Reshaping a nanobody interface against an MSS4 homolog

The starting design is a 123-residue nanobody that sits on its target, an insect homolog of the guanine nucleotide exchange factor MSS4, mainly through CDR2 and CDR3. All structures and outcomes here come from computation, with no assay behind them.

Target sequence: MTEEADFSEQITDGKNKSNVRCQFCNCLMLKAQEGTYNQEEVDVPLMTQKQDRTADSLNSEPLKDFWLVKDMMTFENIGFSNTVDGRKFLVCADCERGPVGYHDLSTRHCYLALKRVVHKDT

Starting design: QVQLVESGGGLAQAGGSLRLSCAASGRTSSLKIMAWFRQPPGKEREFVAAGLTSDGSTYYADSVKGRFTISRDNAKNTVYLQMNSLKPEDTAVYYCAASRSLGVFRARHYAYWGQGTQVTVSS

Predicted complex (target, then binder):
Amino acid sequence: MTEEADFSEQITDGKNKSNVRCQFCNCLMLKAQEGTYNQEEVDVPLMTQKQDRTADSLNSEPLKDFWLVKDMMTFENIGFSNTVDGRKFLVCADCERGPVGYHDLSTRHCYLALKRVVHKDT
Amino acid sequence: QVQLVESGGGLAQAGGSLRLSCAASGRTSSLKIMAWFRQPPGKEREFVAAGLTSDGSTYYADSVKGRFTISRDNAKNTVYLQMNSLKPEDTAVYYCAASRSLGVFRARHYAYWGQGTQVTVSS
Repeated sequence: MTEEADFSEQITDGKNKSNVRCQFCNCLMLKAQEGTYNQEEVDVPLMTQKQDRTADSLNSEPLKDFWLVKDMMTFENIGFSNTVDGRKFLVCADCERGPVGYHDLSTRHCYLALKRVVHKDT
Repeated sequence: QVQLVESGGGLAQAGGSLRLSCAASGRTSSLKIMAWFRQPPGKEREFVAAGLTSDGSTYYADSVKGRFTISRDNAKNTVYLQMNSLKPEDTAVYYCAASRSLGVFRARHYAYWGQGTQVTVSS
């Protein structure tokens, strides 16, 4: 039996109740109500520390809870990695830590992982 | 340091075309993104287009998508903005920008800026 995270307190009418911020530098990434909750299991590379980034950059974990953002210009703060298998991975543009999600090149949609960010208005 | 010099601005008629150039010089080897921003009269500077050095990916503001094309000559460290089907609302000072970081869409993520070139589109 696997435990499932419960994000129901972060969702209002299928959208993010609160602002979404970087868990390391607290910069605003996505304003409240601008993301759509989407559940789909996707392997996303593990976050790495600066001094250890090359050792574990190929390891991934399954994540399934995402804020879907259809227009990438909606983000207040987002950066992109290189393309891997038709996707770019998302990072915080201010501190460059990530991946915090992915950008699907075929649909041009962005997916921000709920587990990789914090939900707070300030 | 990096220096950016824009050229190619001027007056155009609605429906016309212009091509902007931005030459980068100095310590350019670690630049990750080159981009165009514009500042319309009385408005804040806004994103127009960007090109990523790593894989050549391009991004456009919705207002210019399909009309403007960003391209790059890596040998010359020069980025271009081909502006077709110009409209009066494209009137602005156009700025070239460059970044060593990964942020694409906000002016605050760019450390290097040109002095700007005026584009004026008359009806």

Numbering is sequential along each chain, with no antibody scheme. In CDR2, Ser54, Asp55 and Ser57 make polar contacts with target Asn82, Thr83 and Lys88. Binder Phe47, Tyr59, Val104 and Phe105 cover a hydrophobic patch formed by target Met72, Met73, Ile78 and Phe80. CDR3 also reaches the target's acidic Glu76, Asp94 and Glu96.

Trial 1 changes aspartate 55 to tyrosine in CDR2, and predicted binding drops. The aspartate hydrogen-bonds to target Thr83 and forms a salt bridge with Lys88, whereas tyrosine only grazes Asn82 and Lys88. A small, negatively charged side chain probably suits this spot better.

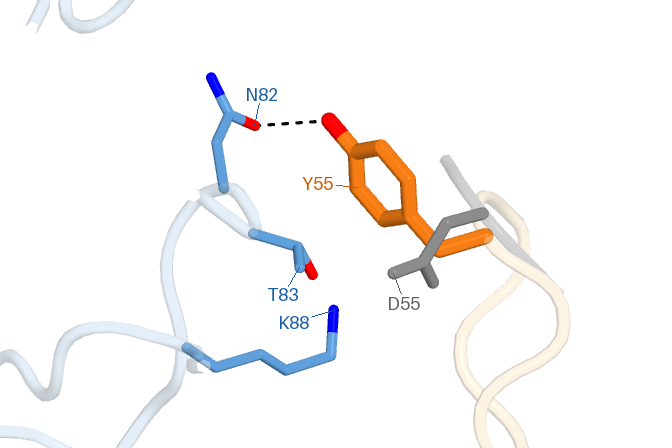
Aspartate 55 (old side chain, gray) to tyrosine (new, orange), with target Asn82, Thr83 and Lys88 in blue. The close-ups each come from a single predicted structure, whose polar contacts are dashed; only those that persist from model to model count as bonds in the text.

In trial 2, the predicted outcome of leucine 102 to isoleucine and histidine 109 to asparagine, both in CDR3, is a large loss of binding. Isoleucine keeps contact with target Val91 but loses the backbone hydrogen bond to Glu96, and asparagine gives up the histidine's contacts with target Asn77, Ala93 and Asp94. Binder Phe105 and Arg106 lose contacts too, suggesting that the loop shifts.

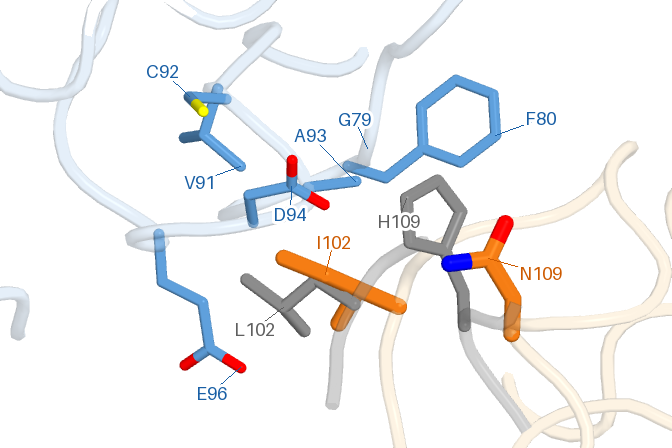
Leucine 102 to isoleucine and histidine 109 to asparagine, with target Val91, Ala93, Asp94 and Glu96.

Carrying serine 57 to isoleucine in CDR2 and valine 104 to isoleucine in CDR3, the modelled complex of trial 3 appears about as stable as the start. Position 57 trades a hydrogen bond to target Lys88 for hydrophobic contact with target Leu105, while position 104 stays against Phe80. The exchange looks roughly even, and the starting design remains the best design so far.

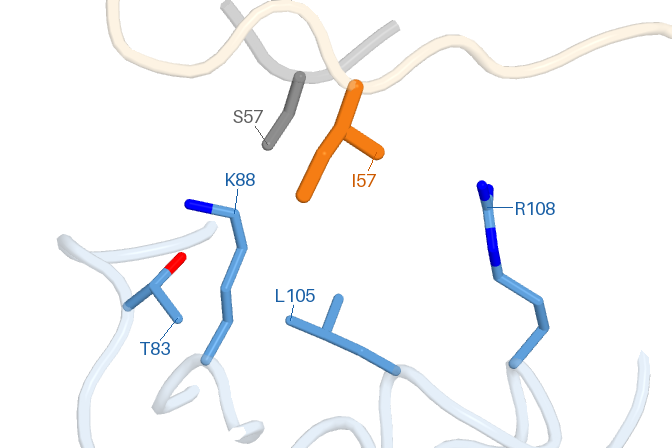
Serine 57 to isoleucine, with target Lys88, Leu105 and Arg108.

The trial 4 variant, with aspartate 55 to asparagine and histidine 109 to isoleucine, is predicted to bind far less tightly. It cannot be placed reliably on the target, so there are no new contacts to read. The edits remove both the charge facing target Lys88 and the ring that hydrogen-bonds to Asp94, and either loss could contribute.

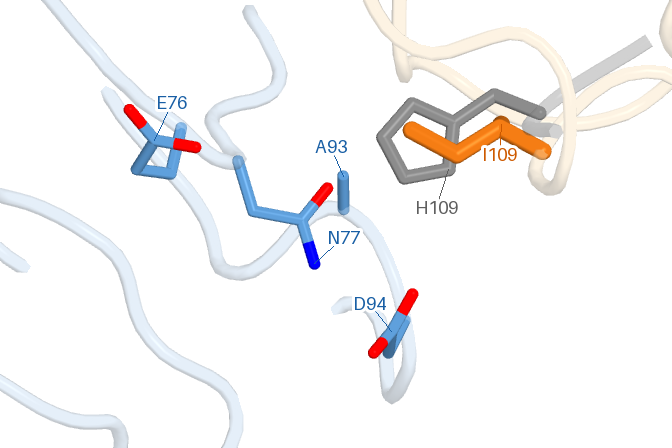
Histidine 109 to isoleucine, with target Asn77, Ala93 and Asp94.

If serine 57 to isoleucine, serine 101 to arginine and arginine 106 to lysine are made together, as in trial 5, the nanobody is expected to bind better. In CDR3, Ser101 hardly reaches target Glu96, but arginine forms a salt bridge with it and hydrogen-bonds to the Asp94 backbone. Lys106 stays against target Glu76, though without the old bonds to the backbone of Met73 and Phe75. Ile57 again meets target Leu105, and binder Thr58 and Tyr59 gain hydrogen bonds to target Arg108 and His103, respectively. The new charge pair is a plausible contributor, but it is not tested alone. All three edits are carried forward.

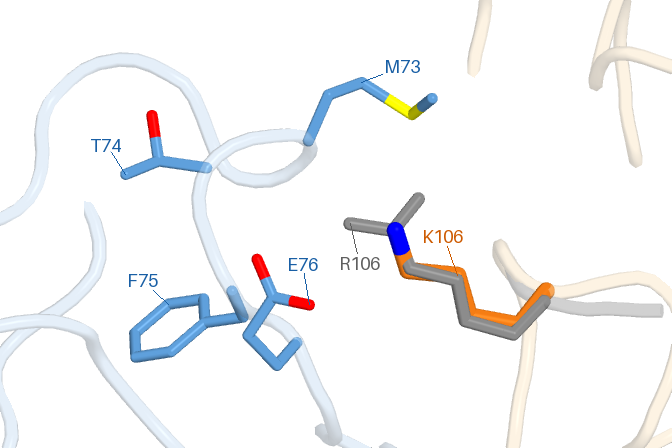
Arginine 106 to lysine, with target Met73, Phe75 and Glu76.

Given tyrosine 59 to leucine in CDR2 and leucine 102 to alanine, predicted binding in trial 6 falls below that of the best design so far. The tyrosine touches target Met72, Phe80, His103 and Arg108, of which leucine retains only Phe80. Ala102 preserves its backbone hydrogen bonds but no longer reaches target Val91, so both smaller side chains give up packing.

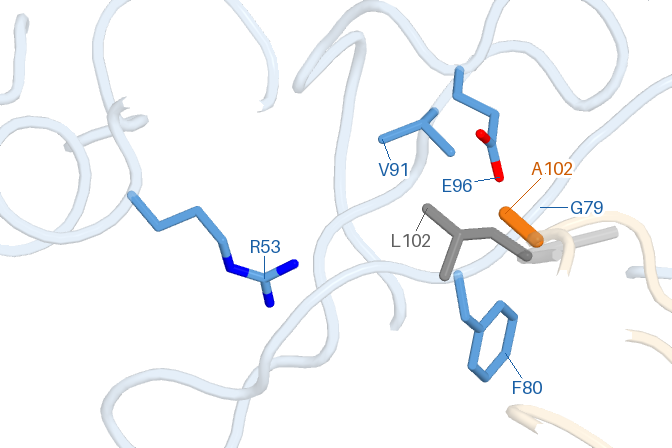
Leucine 102 to alanine, with target Gly79, Phe80, Val91 and Glu96.

In trial 7, the computed result of tyrosine 59 to isoleucine and histidine 109 to tyrosine is a loss of binding. Ile59 holds on to target Met72 and Phe80 but has no hydroxyl to offer His103. Tyr109 stays on target Ala93 and hydrogen-bonds to Asn77 in place of Asp94. The cost cannot be divided between the two edits.

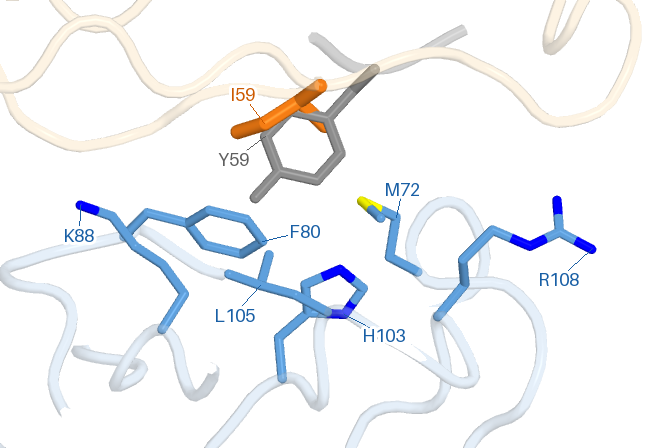
Tyrosine 59 to isoleucine, with target Met72, Phe80, His103 and Arg108.

With tyrosine 59 to leucine alone, the modelled complex of trial 8 appears less stable. Leucine still covers target Met72 and Phe80, but contact with target His103 and Arg108 disappears, along with the backbone hydrogen bond from binder Thr58. Hydrophobicity alone seems insufficient here, since tyrosine also spans the distance to the patch's polar rim.

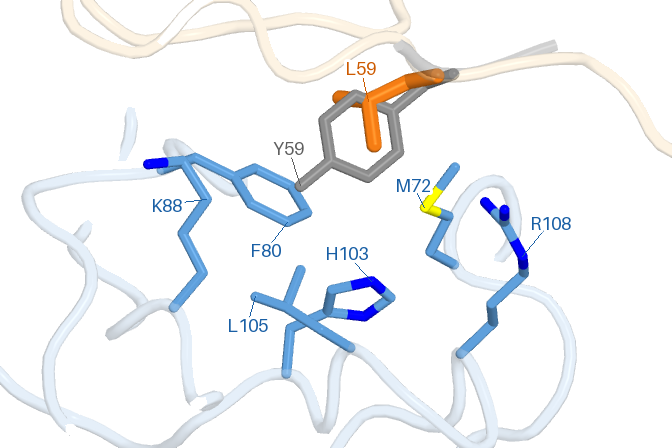
Tyrosine 59 to leucine, with target Met72, Phe80, His103 and Arg108.

Trial 9 combines tyrosine 59 to histidine, leucine 102 to asparagine and arginine 108 to leucine, and this variant is predicted to bind far less tightly. No dependable bound arrangement emerges. Possible causes are the shorter reach at 59, a polar group facing target Val91, and loss of the salt bridge from CDR3 Arg108 to target Asp94.

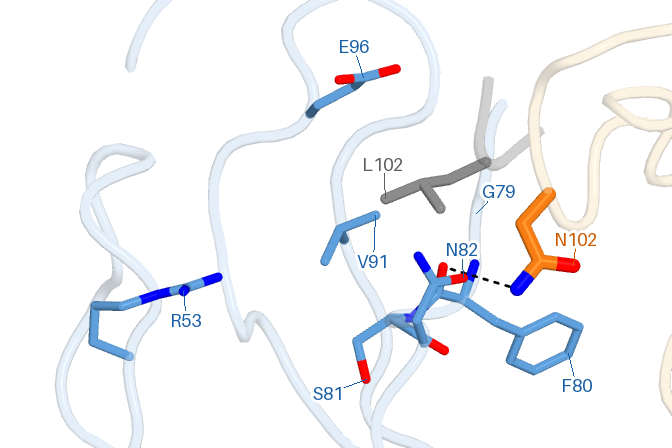
Leucine 102 to asparagine, with target Phe80, Val91 and Glu96.

If the only edit is leucine 52 to phenylalanine in CDR2, as in trial 10, the nanobody is expected to bind better. Leucine rests against target Lys88, and phenylalanine keeps that contact while also reaching Phe80. The larger ring probably extends coverage of the hydrophobic patch. This edit is kept.

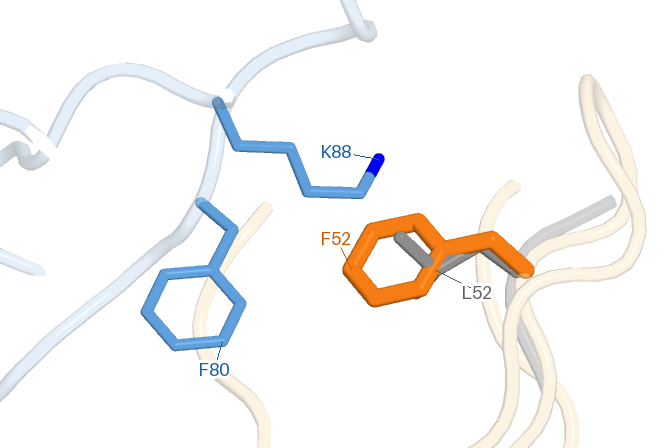
Leucine 52 to phenylalanine, with target Phe80 and Lys88.

Given arginine 100 to aspartate, valine 104 to isoleucine and histidine 109 to asparagine, all in CDR3, predicted binding in trial 11 stays about level. Neither residue at 100 has a lasting target contact, and Ile104 sits on target Phe80 as valine does. Asn109 loses the hydrogen bond to target Asp94, and binder Arg101 loses its salt bridge. The contacts do not explain why this is tolerated. None of these edits is kept.

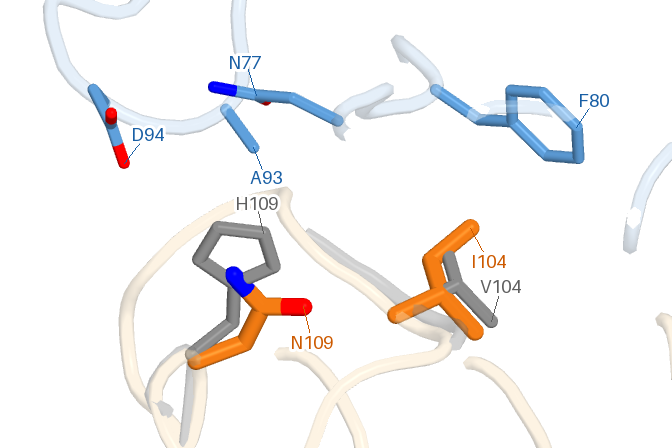
Valine 104 to isoleucine and histidine 109 to asparagine, with target Asn77, Phe80, Ala93 and Asp94.

In trial 12, the predicted outcome of glycine 103 to leucine and valine 104 to tyrosine in CDR3 is a gain in binding. The glycine only skims the target, whereas Leu103 takes over from binder Leu102 a backbone-to-backbone hydrogen bond with target Phe80. Position 104 moves from Phe80 to target Gly79 and Ala93, small residues that may leave room for a ring, and binder Phe52 gains contact with target Ser81 and Asn82. The loop appears to settle differently, so neither edit can take sole credit. Both are carried forward.

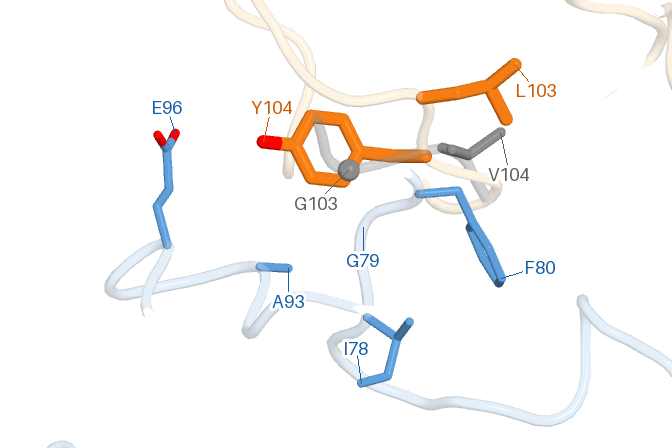
Glycine 103 to leucine and valine 104 to tyrosine, with target Gly79, Phe80 and Ala93.

Carrying tyrosine 59 to proline, arginine 101 to tryptophan and histidine 109 to asparagine, the modelled complex of trial 13 appears less stable than the best design so far. Proline retains none of the tyrosine's contacts. Tryptophan lies against target Val91 and hydrogen-bonds to Glu96 but cannot form the arginine's salt bridge, and Asn109 only brushes the histidine's former partners.

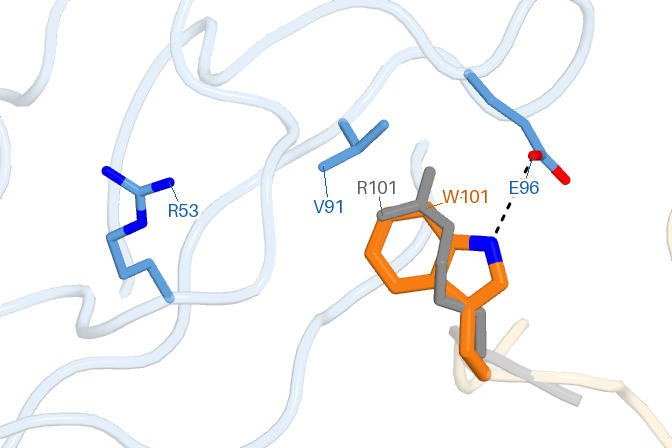
Arginine 101 to tryptophan, with target Arg53, Val91 and Glu96.

The trial 14 variant, with leucine 103 to tryptophan and histidine 109 to methionine, is computed to bind far less tightly. Tryptophan contacts target Phe80 and Glu96 but loses the backbone pairing with Phe80. Methionine stays on target Ala93 without the hydrogen bonds to Asn77 and Asp94. CDR2 also loses packing, which may mean the bulky indole disturbs the wider fit.

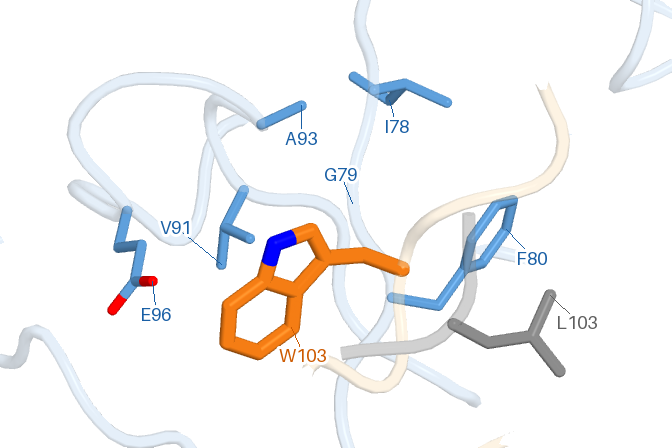
Leucine 103 to tryptophan, with target Gly79, Phe80 and Glu96.

If aspartate 55 to asparagine, leucine 102 to alanine and tyrosine 104 to valine are combined, as in trial 15, the nanobody is expected to bind far worse. Its position on the target is too uncertain to interpret. Chemically, the edits neutralize the partner of target Lys88 and shrink the side chains covering target Gly79, Val91 and Ala93, which could weaken both loops at once.

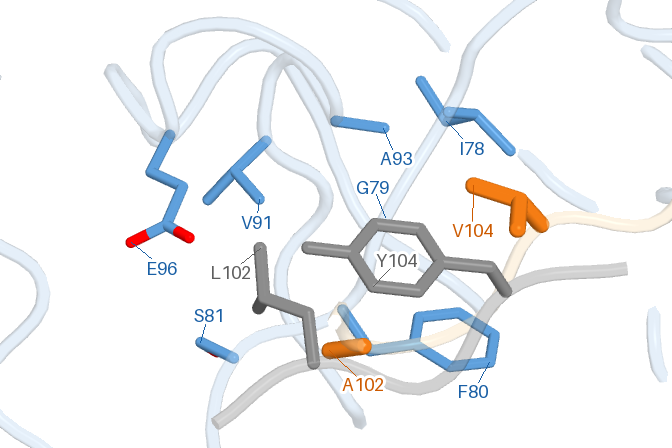
Leucine 102 to alanine and tyrosine 104 to valine, with target Gly79, Val91, Ala93 and Glu96.

Given tyrosine 104 to leucine, predicted binding in trial 16 holds about level. Leucine keeps target Ala93 and lets go of Gly79, while binder Tyr59 and Phe105 regain contact with target Phe80 and Ile78, respectively. An aromatic ring therefore seems optional at 104. The tyrosine stays.

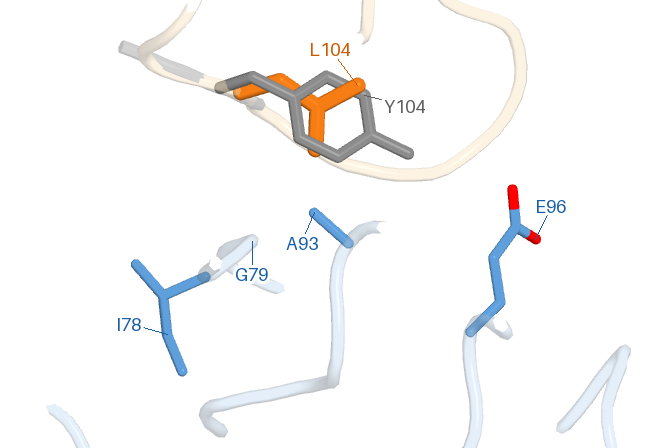
Tyrosine 104 to leucine, with target Ile78, Gly79 and Ala93.

In trial 17, the computed result of aspartate 55 to glycine, leucine 102 to methionine and leucine 103 to valine is a large loss of binding. Glycine abandons target Thr83 and Lys88, and binder Phe52 and Ser54 lose contact with target Asn82. The backbone bond to target Phe80 passes to Met102, which lacks the leucine's packing, while Val103 makes only glancing contact. Both loops seem to loosen.

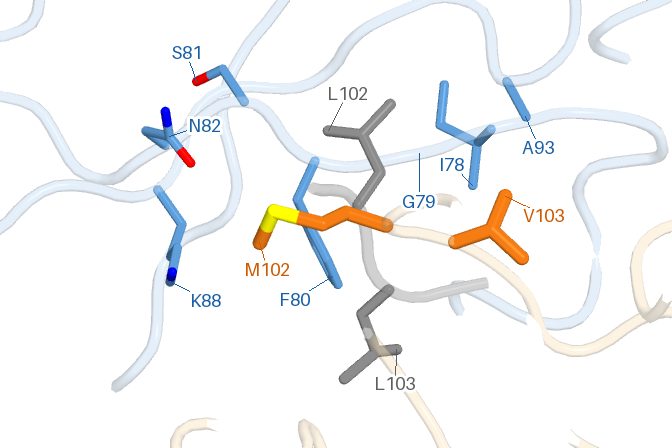
Leucine 102 to methionine and leucine 103 to valine, with target Gly79, Phe80, Ser81 and Ala93.

The best design overall comes from trial 12. It carries leucine 52 to phenylalanine, serine 57 to isoleucine, serine 101 to arginine, glycine 103 to leucine, valine 104 to tyrosine and arginine 106 to lysine. Its interface is modelled with confidence, and it is predicted to bind far better than the start.

Final design: QVQLVESGGGLAQAGGSLRLSCAASGRTSSLKIMAWFRQPPGKEREFVAAGFTSDGITYYADSVKGRFTISRDNAKNTVYLQMNSLKPEDTAVYYCAASRRLLYFKARHYAYWGQGTQVTVSS

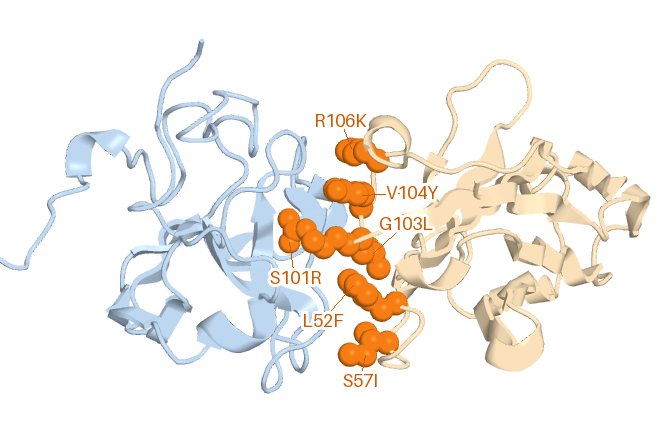
The final complex, with the target in pale blue, the binder in pale orange and side chains that differ from the start as orange spheres.

Against this target, the predictions favor hydrophobic coverage around Phe80, with polar partners at its edges. In CDR2, single edits support phenylalanine at 52, aspartate at 55 for target Thr83 and Lys88, and tyrosine at 59 to reach from target Met72 to His103. In CDR3, where the evidence comes mostly from combined edits, the predictions favor arginine at 101 facing target Glu96, leucine at 102 on Val91, and leucine at 103 with its backbone paired to Phe80. Tyrosine or leucine serves at 104. Binder Phe47 and Phe105 cover the target's methionines, though neither is varied. Histidine at 109 suits target Asn77 and Asp94, but one combination tolerates asparagine there.

The changes to avoid are removing the charge at 55, shrinking Tyr59 and replacing Leu102, since every variant containing one of them is predicted to bind worse. Tryptophan or valine at 103 also deserves caution, although each is tested only alongside other edits.